# Mutating a minibinder against a Fic family toxin

The target was the toxin component of a Fic family toxin-antitoxin system, or possibly one domain of it: MSPIVYVDPGWLLAIQEEVAPRNIAIADWAALHWTGSAHRYEQIAGQPYYEDAASRAATFLHHALVMRPFEDYNLVVGYAAADAYLQMSGHTVTAKPDALWSLAGAVRAGEEDLRGVARALRSWTS

The starting design was an 89-residue minibinder: MNIKEIKEEFKEAQEIMKKVPLRPDWTARQFKIIALFFLIGDILEAVDNNPNMSEEEKRKAADLINESLKKQGMSLDELAEALKEMAEQ

The predicted pose of the binder on its target:
Amino acid sequence: MSPIVYVDPGWLLAIQEEVAPRNIAIADWAALHWTGSAHRYEQIAGQPYYEDAASRAATFLHHALVMRPFEDYNLVVGYAAADAYLQMSGHTVTAKPDALWSLAGAVRAGEEDLRGVARALRSWTS
Amino acid sequence: MNIKEIKEEFKEAQEIMKKVPLRPDWTARQFKIIALFFLIGDILEAVDNNPNMSEEEKRKAADLINESLKKQGMSLDELAEALKEMAEQ
Repeated sequence: MSPIVYVDPGWLLAIQEEVAPRNIAIADWAALHWTGSAHRYEQIAGQPYYEDAASRAATFLHHALVMRPFEDYNLVVGYAAADAYLQMSGHTVTAKPDALWSLAGAVRAGEEDLRGVARALRSWTS
Repeated sequence: MNIKEIKEEFKEAQEIMKKVPLRPDWTARQFKIIALFFLIGDILEAVDNNPNMSEEEKRKAADLINESLKKQGMSLDELAEALKEMAEQ
């Protein structure tokens, strides 16, 4: 069984600093905190929530899109974080830009939820 | 509010959160409520785990909590009510 990778909001901020074209201001500190932390809370009310690395990685992309921790570039940062998390977990991710853009639109429209993001990431993972 | 007052008023939200089901399909607002709950809880735990924290550090922690609540337009009572609605969903 592969060990679970745990990261934090500081790691997410470092991802933003690496991938954004300039320093993007934090729009919502609570959103930043949860986007960087949610993967660590595997149970609330005694129910398991994350089944695999893709389910945990999905929190970075989904929550960045939905909660918008940064003033801009939330899709780019969210995907970069999910990608980096999966690589740290031993997986390779390759999303086509059109597929990522389409997924982001569906999430923002409320048409796709966290489980749907996890499915998409799995389909892009080798 | 200061850390002591926040801790006392946050207790209701903590009890209610134990009964909130995890849902992958929460709305954006519901996810922000959850984010706010965990931010406050984690800050309060950090303060509790560091009894030597300076008064200035405690004020900064309280300021972060208060500004985060203000950003969402919520009081701690309203946070507890929102969590209660989510638990009944």

The site was largely helical and rich in aromatic side chains. Along binder helix 2, Phe31 lay against target His62, His63 and Met67, while Ile34, Ala35 and Phe38 gathered around target Trp34. Binder Lys32 and Gln72 made polar contacts with target Asp28, and a binder loop reached target Tyr49 and Asp113 to Arg115.

All structures and mutational effects here were computed rather than measured. Each variant was made from the working design, meaning the best one so far.

## 1. D25Y and F38A

Introduced into the starting design, D25Y and F38A produced a large loss in predicted binding. Binder Asp25 had touched target Asp113, and Phe38 had rested against target Trp34 and Tyr41. The variant could not be placed reliably on the target. Removing a ring from an aromatic cluster was a plausible cause, although the loop mutation may have contributed.

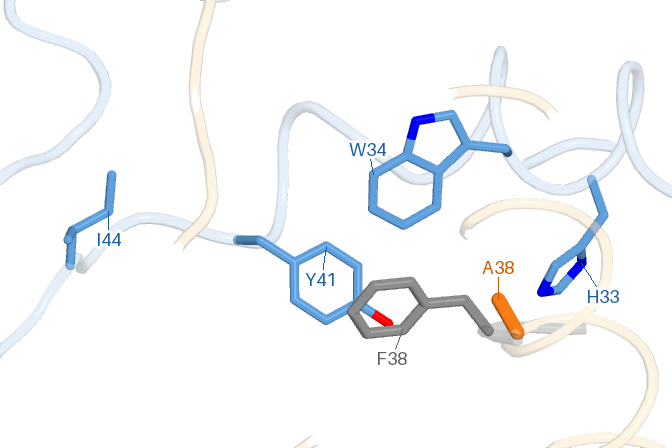
F38A is shown near target His33, Trp34, Tyr41 and Ile44, with the old side chain gray, the new one orange and the target's residues blue. Each close-up shows one of several predicted models, with close polar atoms joined by dashes; the text follows the consensus of the predictions, so the two can differ.

## 2. A35L and L39V

For A35L with L39V, computed binding fell far below that of the working design. Binder Ala35 had sat against target Ala30 and Trp34, and Leu39 against target Ala30 and His33. No dependable binding arrangement emerged. An alanine facing another helix often leaves little spare room, so leucine may have been too bulky at position 35.

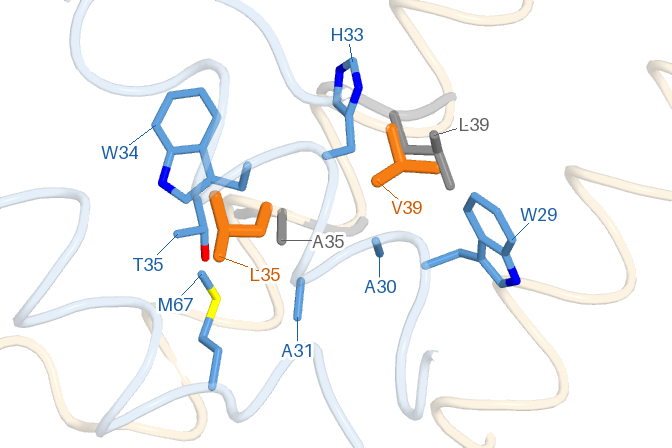
A35L and L39V are laid onto the earlier design's pose, beside target Ala30, His33 and Trp34.

## 3. A28E and F31V

According to the prediction, the A28E and F31V variant bound far worse than the working design. Binder Glu28 gained a salt bridge to target Arg108 and closer contact with Val66. However, binder Val31 no longer reached target His62, and the salt bridge from binder Lys32 to target Asp28 disappeared. The new charge pair apparently could not offset these losses.

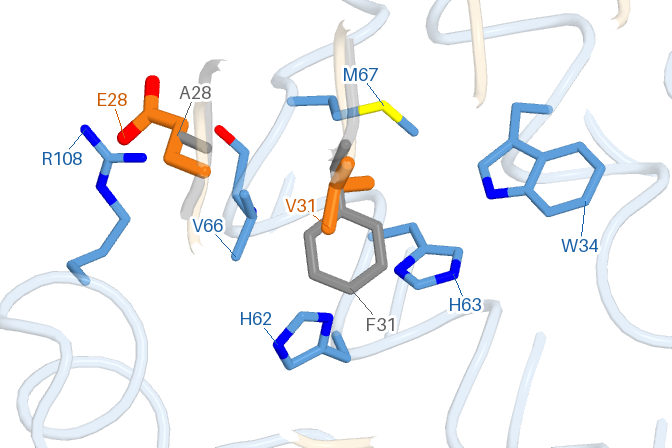
F31V and A28E appear with target His62, His63, Val66, Met67 and Arg108.

## 4. F31A and L64F

Introducing F31A and L64F caused a steep drop in predicted binding. Binder Leu64 had made no lasting target contact, and the variant's position was too uncertain to assign new contacts. The likelier culprit was the loss of the Phe31 ring, since alanine offers little surface to target His62, His63 and Met67.

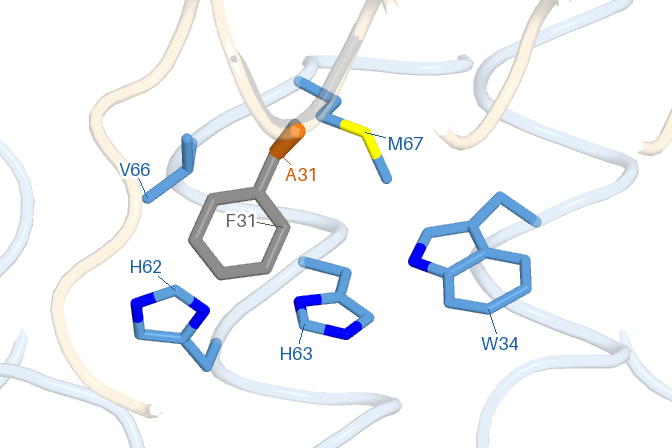
F31A is shown among target Trp34, His62, His63 and Met67.

## 5. L64F and S68N

When L64F was paired with S68N, the result was a large predicted gain over the working design. Neither original side chain on binder helix 3 had engaged the target consistently. Now Phe64 lay against target Trp29, and Asn68 grazed target Trp29 and Ala30. Tryptophan's broad ring suits an aromatic partner, which probably helped, although the two mutations were not separated. Both were carried forward.

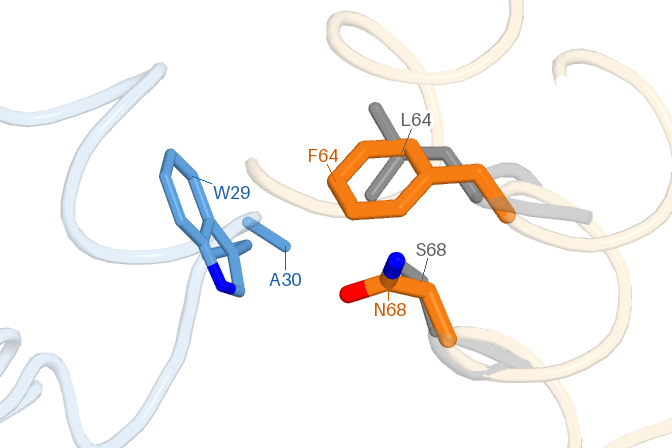
L64F and S68N appear beside target Trp29 and Ala30.

## 6. D25N and F64M

The D25N and F64M variant was predicted to bind far worse than the new working design. Binder residue 25 still touched target Asp113, and residue 64 still met target Trp29, so the contacts alone did not explain the loss. Flexible methionine may have been a poor substitute for a flat ring.

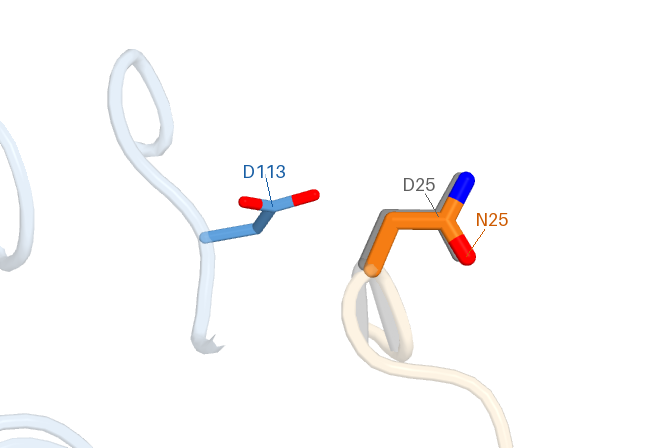
D25N is shown next to target Asp113.

## 7. K32F and F64I

Placed in the working design, K32F and F64I sharply reduced computed binding. Binder Lys32 had paired its charge with target Asp28 while also contacting Met67. Phenylalanine cannot form that salt bridge, and isoleucine at 64 offers target Trp29 no ring. Either could have mattered, but the modelled complex was too uncertain to say.

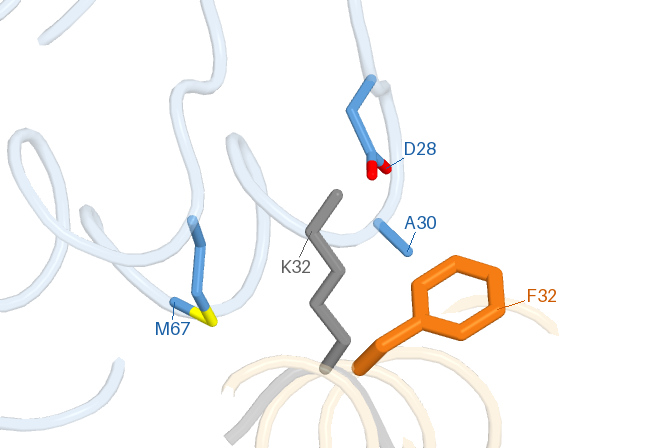
K32F appears with target Asp28, Ala30 and Met67.

## 8. N68G and Q72H

For N68G with Q72H, the computed result was a loss relative to the working design. Binder His72 preserved the hydrogen bond that glutamine had made to target Asp28, while Gly68 gave up the faint contact with target Trp29 and Ala30. Glycine also tends to destabilize helices, so it may have loosened helix 3.

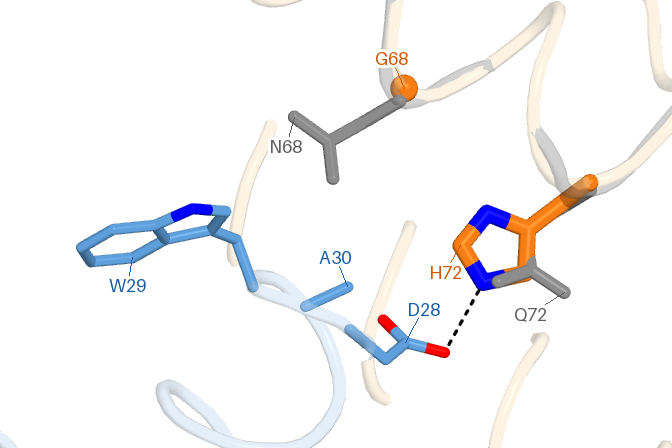
Q72H and N68G are drawn with target Asp28, Trp29 and Ala30.

## 9. A35V and K71L

According to the prediction, A35V with K71L bound far worse than the working design. No trustworthy placement was found. Binder Lys71 had hydrogen-bonded to the backbone of target Ala27, which a leucine side chain cannot do. Valine at 35 may have crowded target Ala30 and Trp34, as suspected for leucine in variant 2.

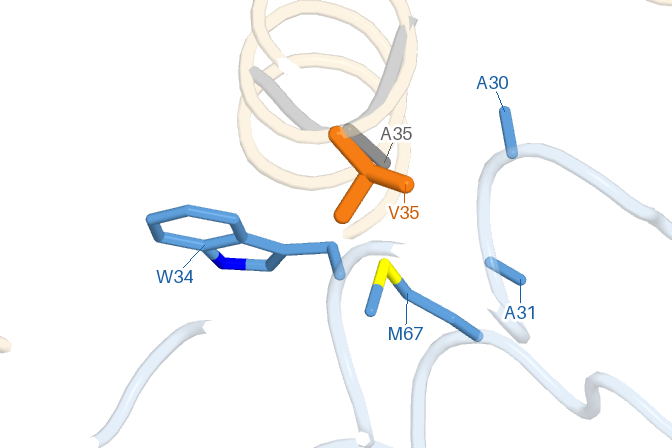
A35V is laid onto the earlier design's pose, near target Ala30, Ala31, Trp34 and Met67.

## 10. R23K and P24H

Introducing R23K and P24H into the binder loop produced a loss in predicted binding. The Lys23 backbone gained a hydrogen bond to target Tyr49. His24 added hydrogen bonds to target Tyr49 and Arg115 and kept proline's backbone bond to Leu114. The richer contacts did not explain the result, but proline's rigidity may have been worth more, since it helps shape a loop before binding.

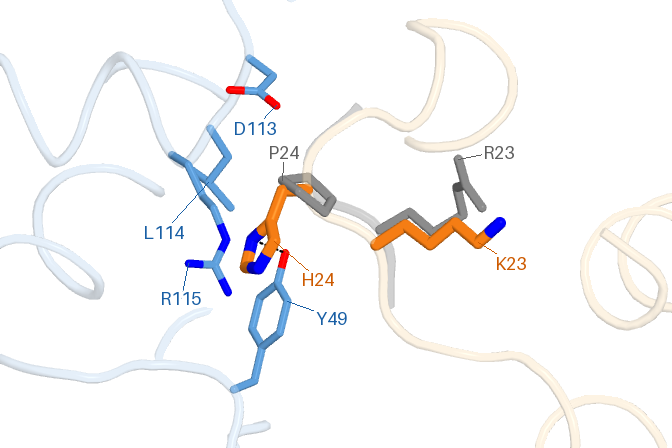
P24H and R23K appear with target Tyr49, Asp113, Leu114 and Arg115.

## 11. A35Y and L39N

With A35Y and L39N, modelled binding ended far below that of the working design. The variant had no reliable bound position. Tyrosine probably overfilled the space beside target Ala30 and Trp34, while polar asparagine replaced a leucine that had covered target Ala30 and His33.

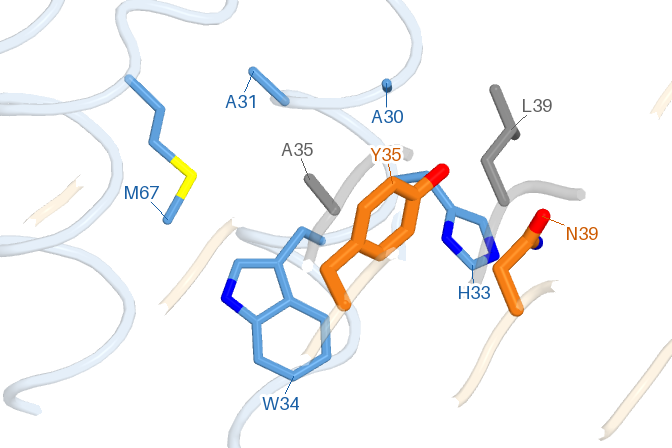
A35Y and L39N are shown with target Ala30, His33 and Trp34.

## 12. P24R and F38V

The P24R and F38V variant was predicted to bind worse than the working design. Binder Arg24 gained hydrogen bonding to target Tyr49 but brought its positive charge close to Arg115. Binder Val38 met target His33 and Trp34 without reaching Tyr41, and binder Asp25 lost touch with target Asp113. Repulsion and lost aromatic packing were both plausible costs.

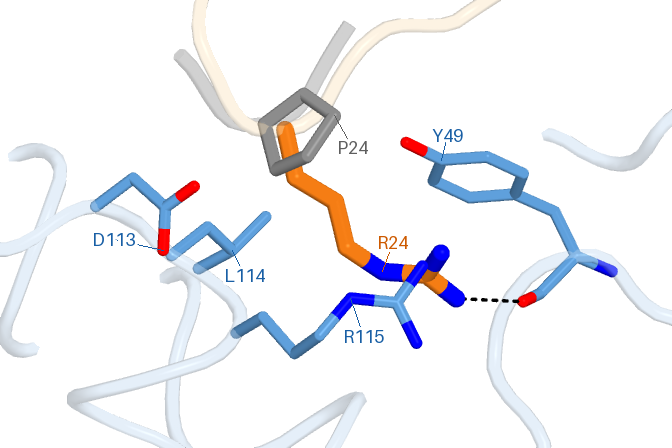
P24R is drawn beside target Tyr49, Asp113, Leu114 and Arg115.

## 13. F31Y and D77S

Introduced together, F31Y and D77S produced a gain in predicted binding. Binder Tyr31 kept phenylalanine's contacts with target His62, His63 and Met67, while residue 77 on helix 4 had no persistent target contact in either form. The contacts therefore left the gain unexplained, although a ring bearing a hydroxyl might suit this partly polar patch. Both mutations joined the working design.

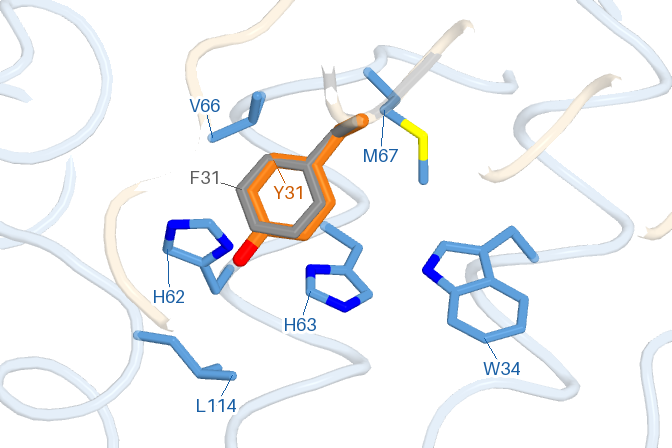
F31Y appears among target Trp34, His62, His63 and Met67.

## 14. L39Y and F64R

For L39Y with F64R, the result was a large predicted loss. Binder Tyr39 kept leucine's contacts with target Ala30 and His33 and also reached Trp29, while binder Pro24 gained contact with target Tyr49. Arg64, however, no longer held target Trp29. The additions apparently failed to replace Phe64, though tyrosine's bulk may have carried its own cost.

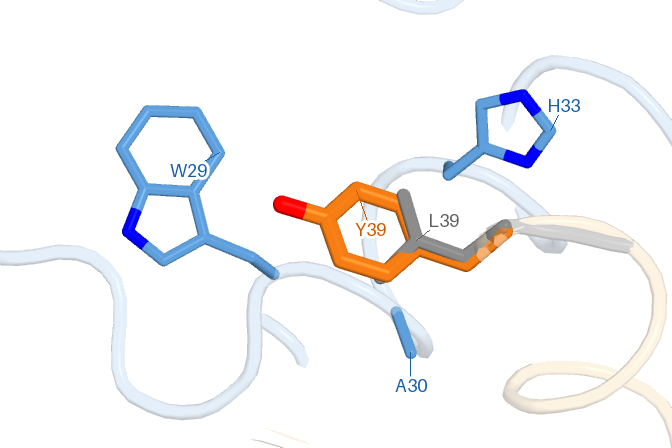
L39Y is shown with target Trp29, Ala30 and His33.

## 15. I34V and K71F

According to the prediction, the I34V and K71F variant bound better than the working design. The smaller binder Val34 still met target Trp34. Binder Phe71 stayed against target Asp28 but lacked lysine's hydrogen bond to target Ala27. No new contact accounted for the gain, but that bond seemed dispensable, perhaps because water competes well for such bonds. Both mutations were kept.

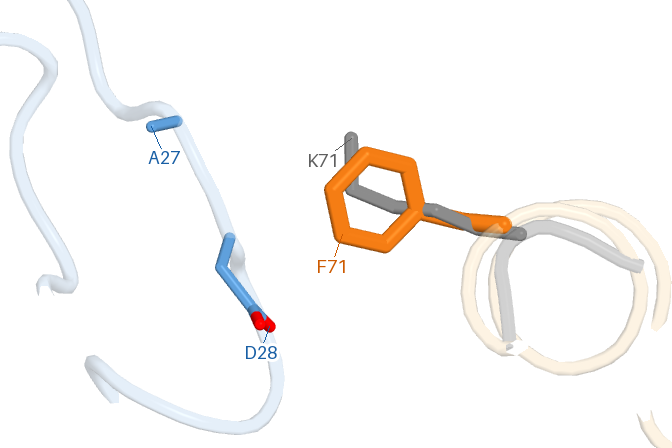
K71F appears beside target Ala27 and Asp28.

## 16. Y31F and F64I

Putting Y31F and F64I into the working design lowered computed binding. Binder Phe31 retained tyrosine's contacts, whereas Ile64 lost hold of target Trp29. Binder Pro24 also picked up contact with target Asp113. The outcome fitted a preference for a ring at 64, although removing the hydroxyl at 31 may have contributed.

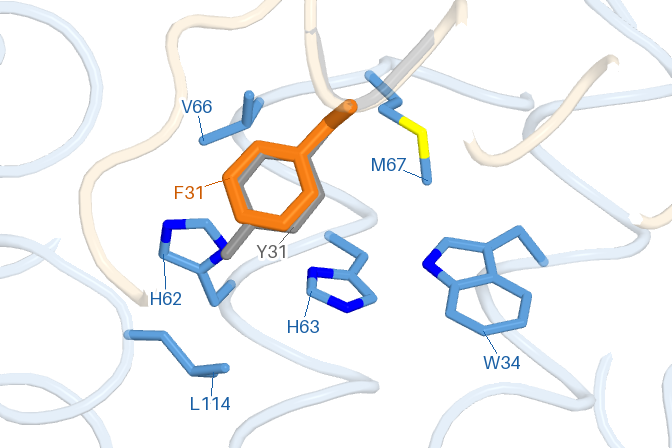
Y31F is drawn among target Trp34, His62, His63 and Met67.

## The final design

The best design overall was variant 15: MNIKEIKEEFKEAQEIMKKVPLRPDWTARQYKIVALFFLIGDILEAVDNNPNMSEEEKRKAADFINENLKFQGMSLSELAEALKEMAEQ

It carried F31Y, I34V, L64F, S68N, K71F and D77S. Its interface was modelled with confidence, and its predicted binding was far better than that of the starting design.

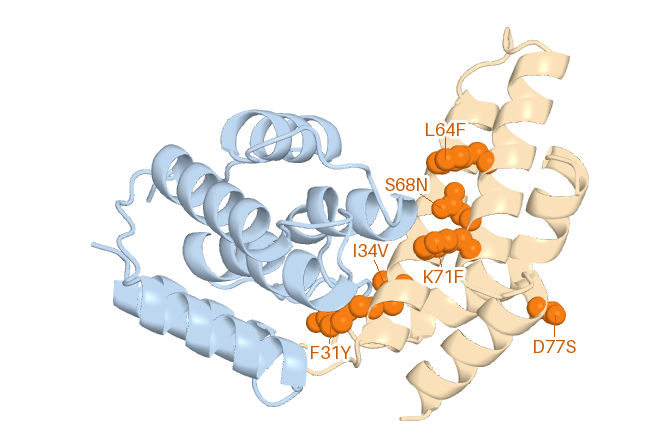
The final complex is shown with the target pale blue, the binder pale orange and the side chains that differ from the start as orange spheres.

## What this target wants from a binder

The predictions favored a largely hydrophobic face on binder helix 2. This meant an aromatic ring at 31 against target His62, His63 and Met67, with tyrosine in the best design. Around target Trp34, it meant valine or isoleucine at 34, a small alanine at 35 and phenylalanine at 38. Binder Leu39 covered target Ala30 and His33, and Phe64 extended the interface to target Trp29.

The favored designs framed this core with polar contacts: binder Lys32 and Gln72 to target Asp28, binder Asp42 to target His33, and the binder Pro24 backbone to target Leu114. Position 71 accepted phenylalanine against target Asp28.

Because mutations came in pairs, preferences at single positions remained inferences. With that caution, the predictions argued against enlarging binder Ala35, removing the rings at 31, 38 or 64, giving up the Lys32 salt bridge, or trading Pro24 for extra hydrogen bonds.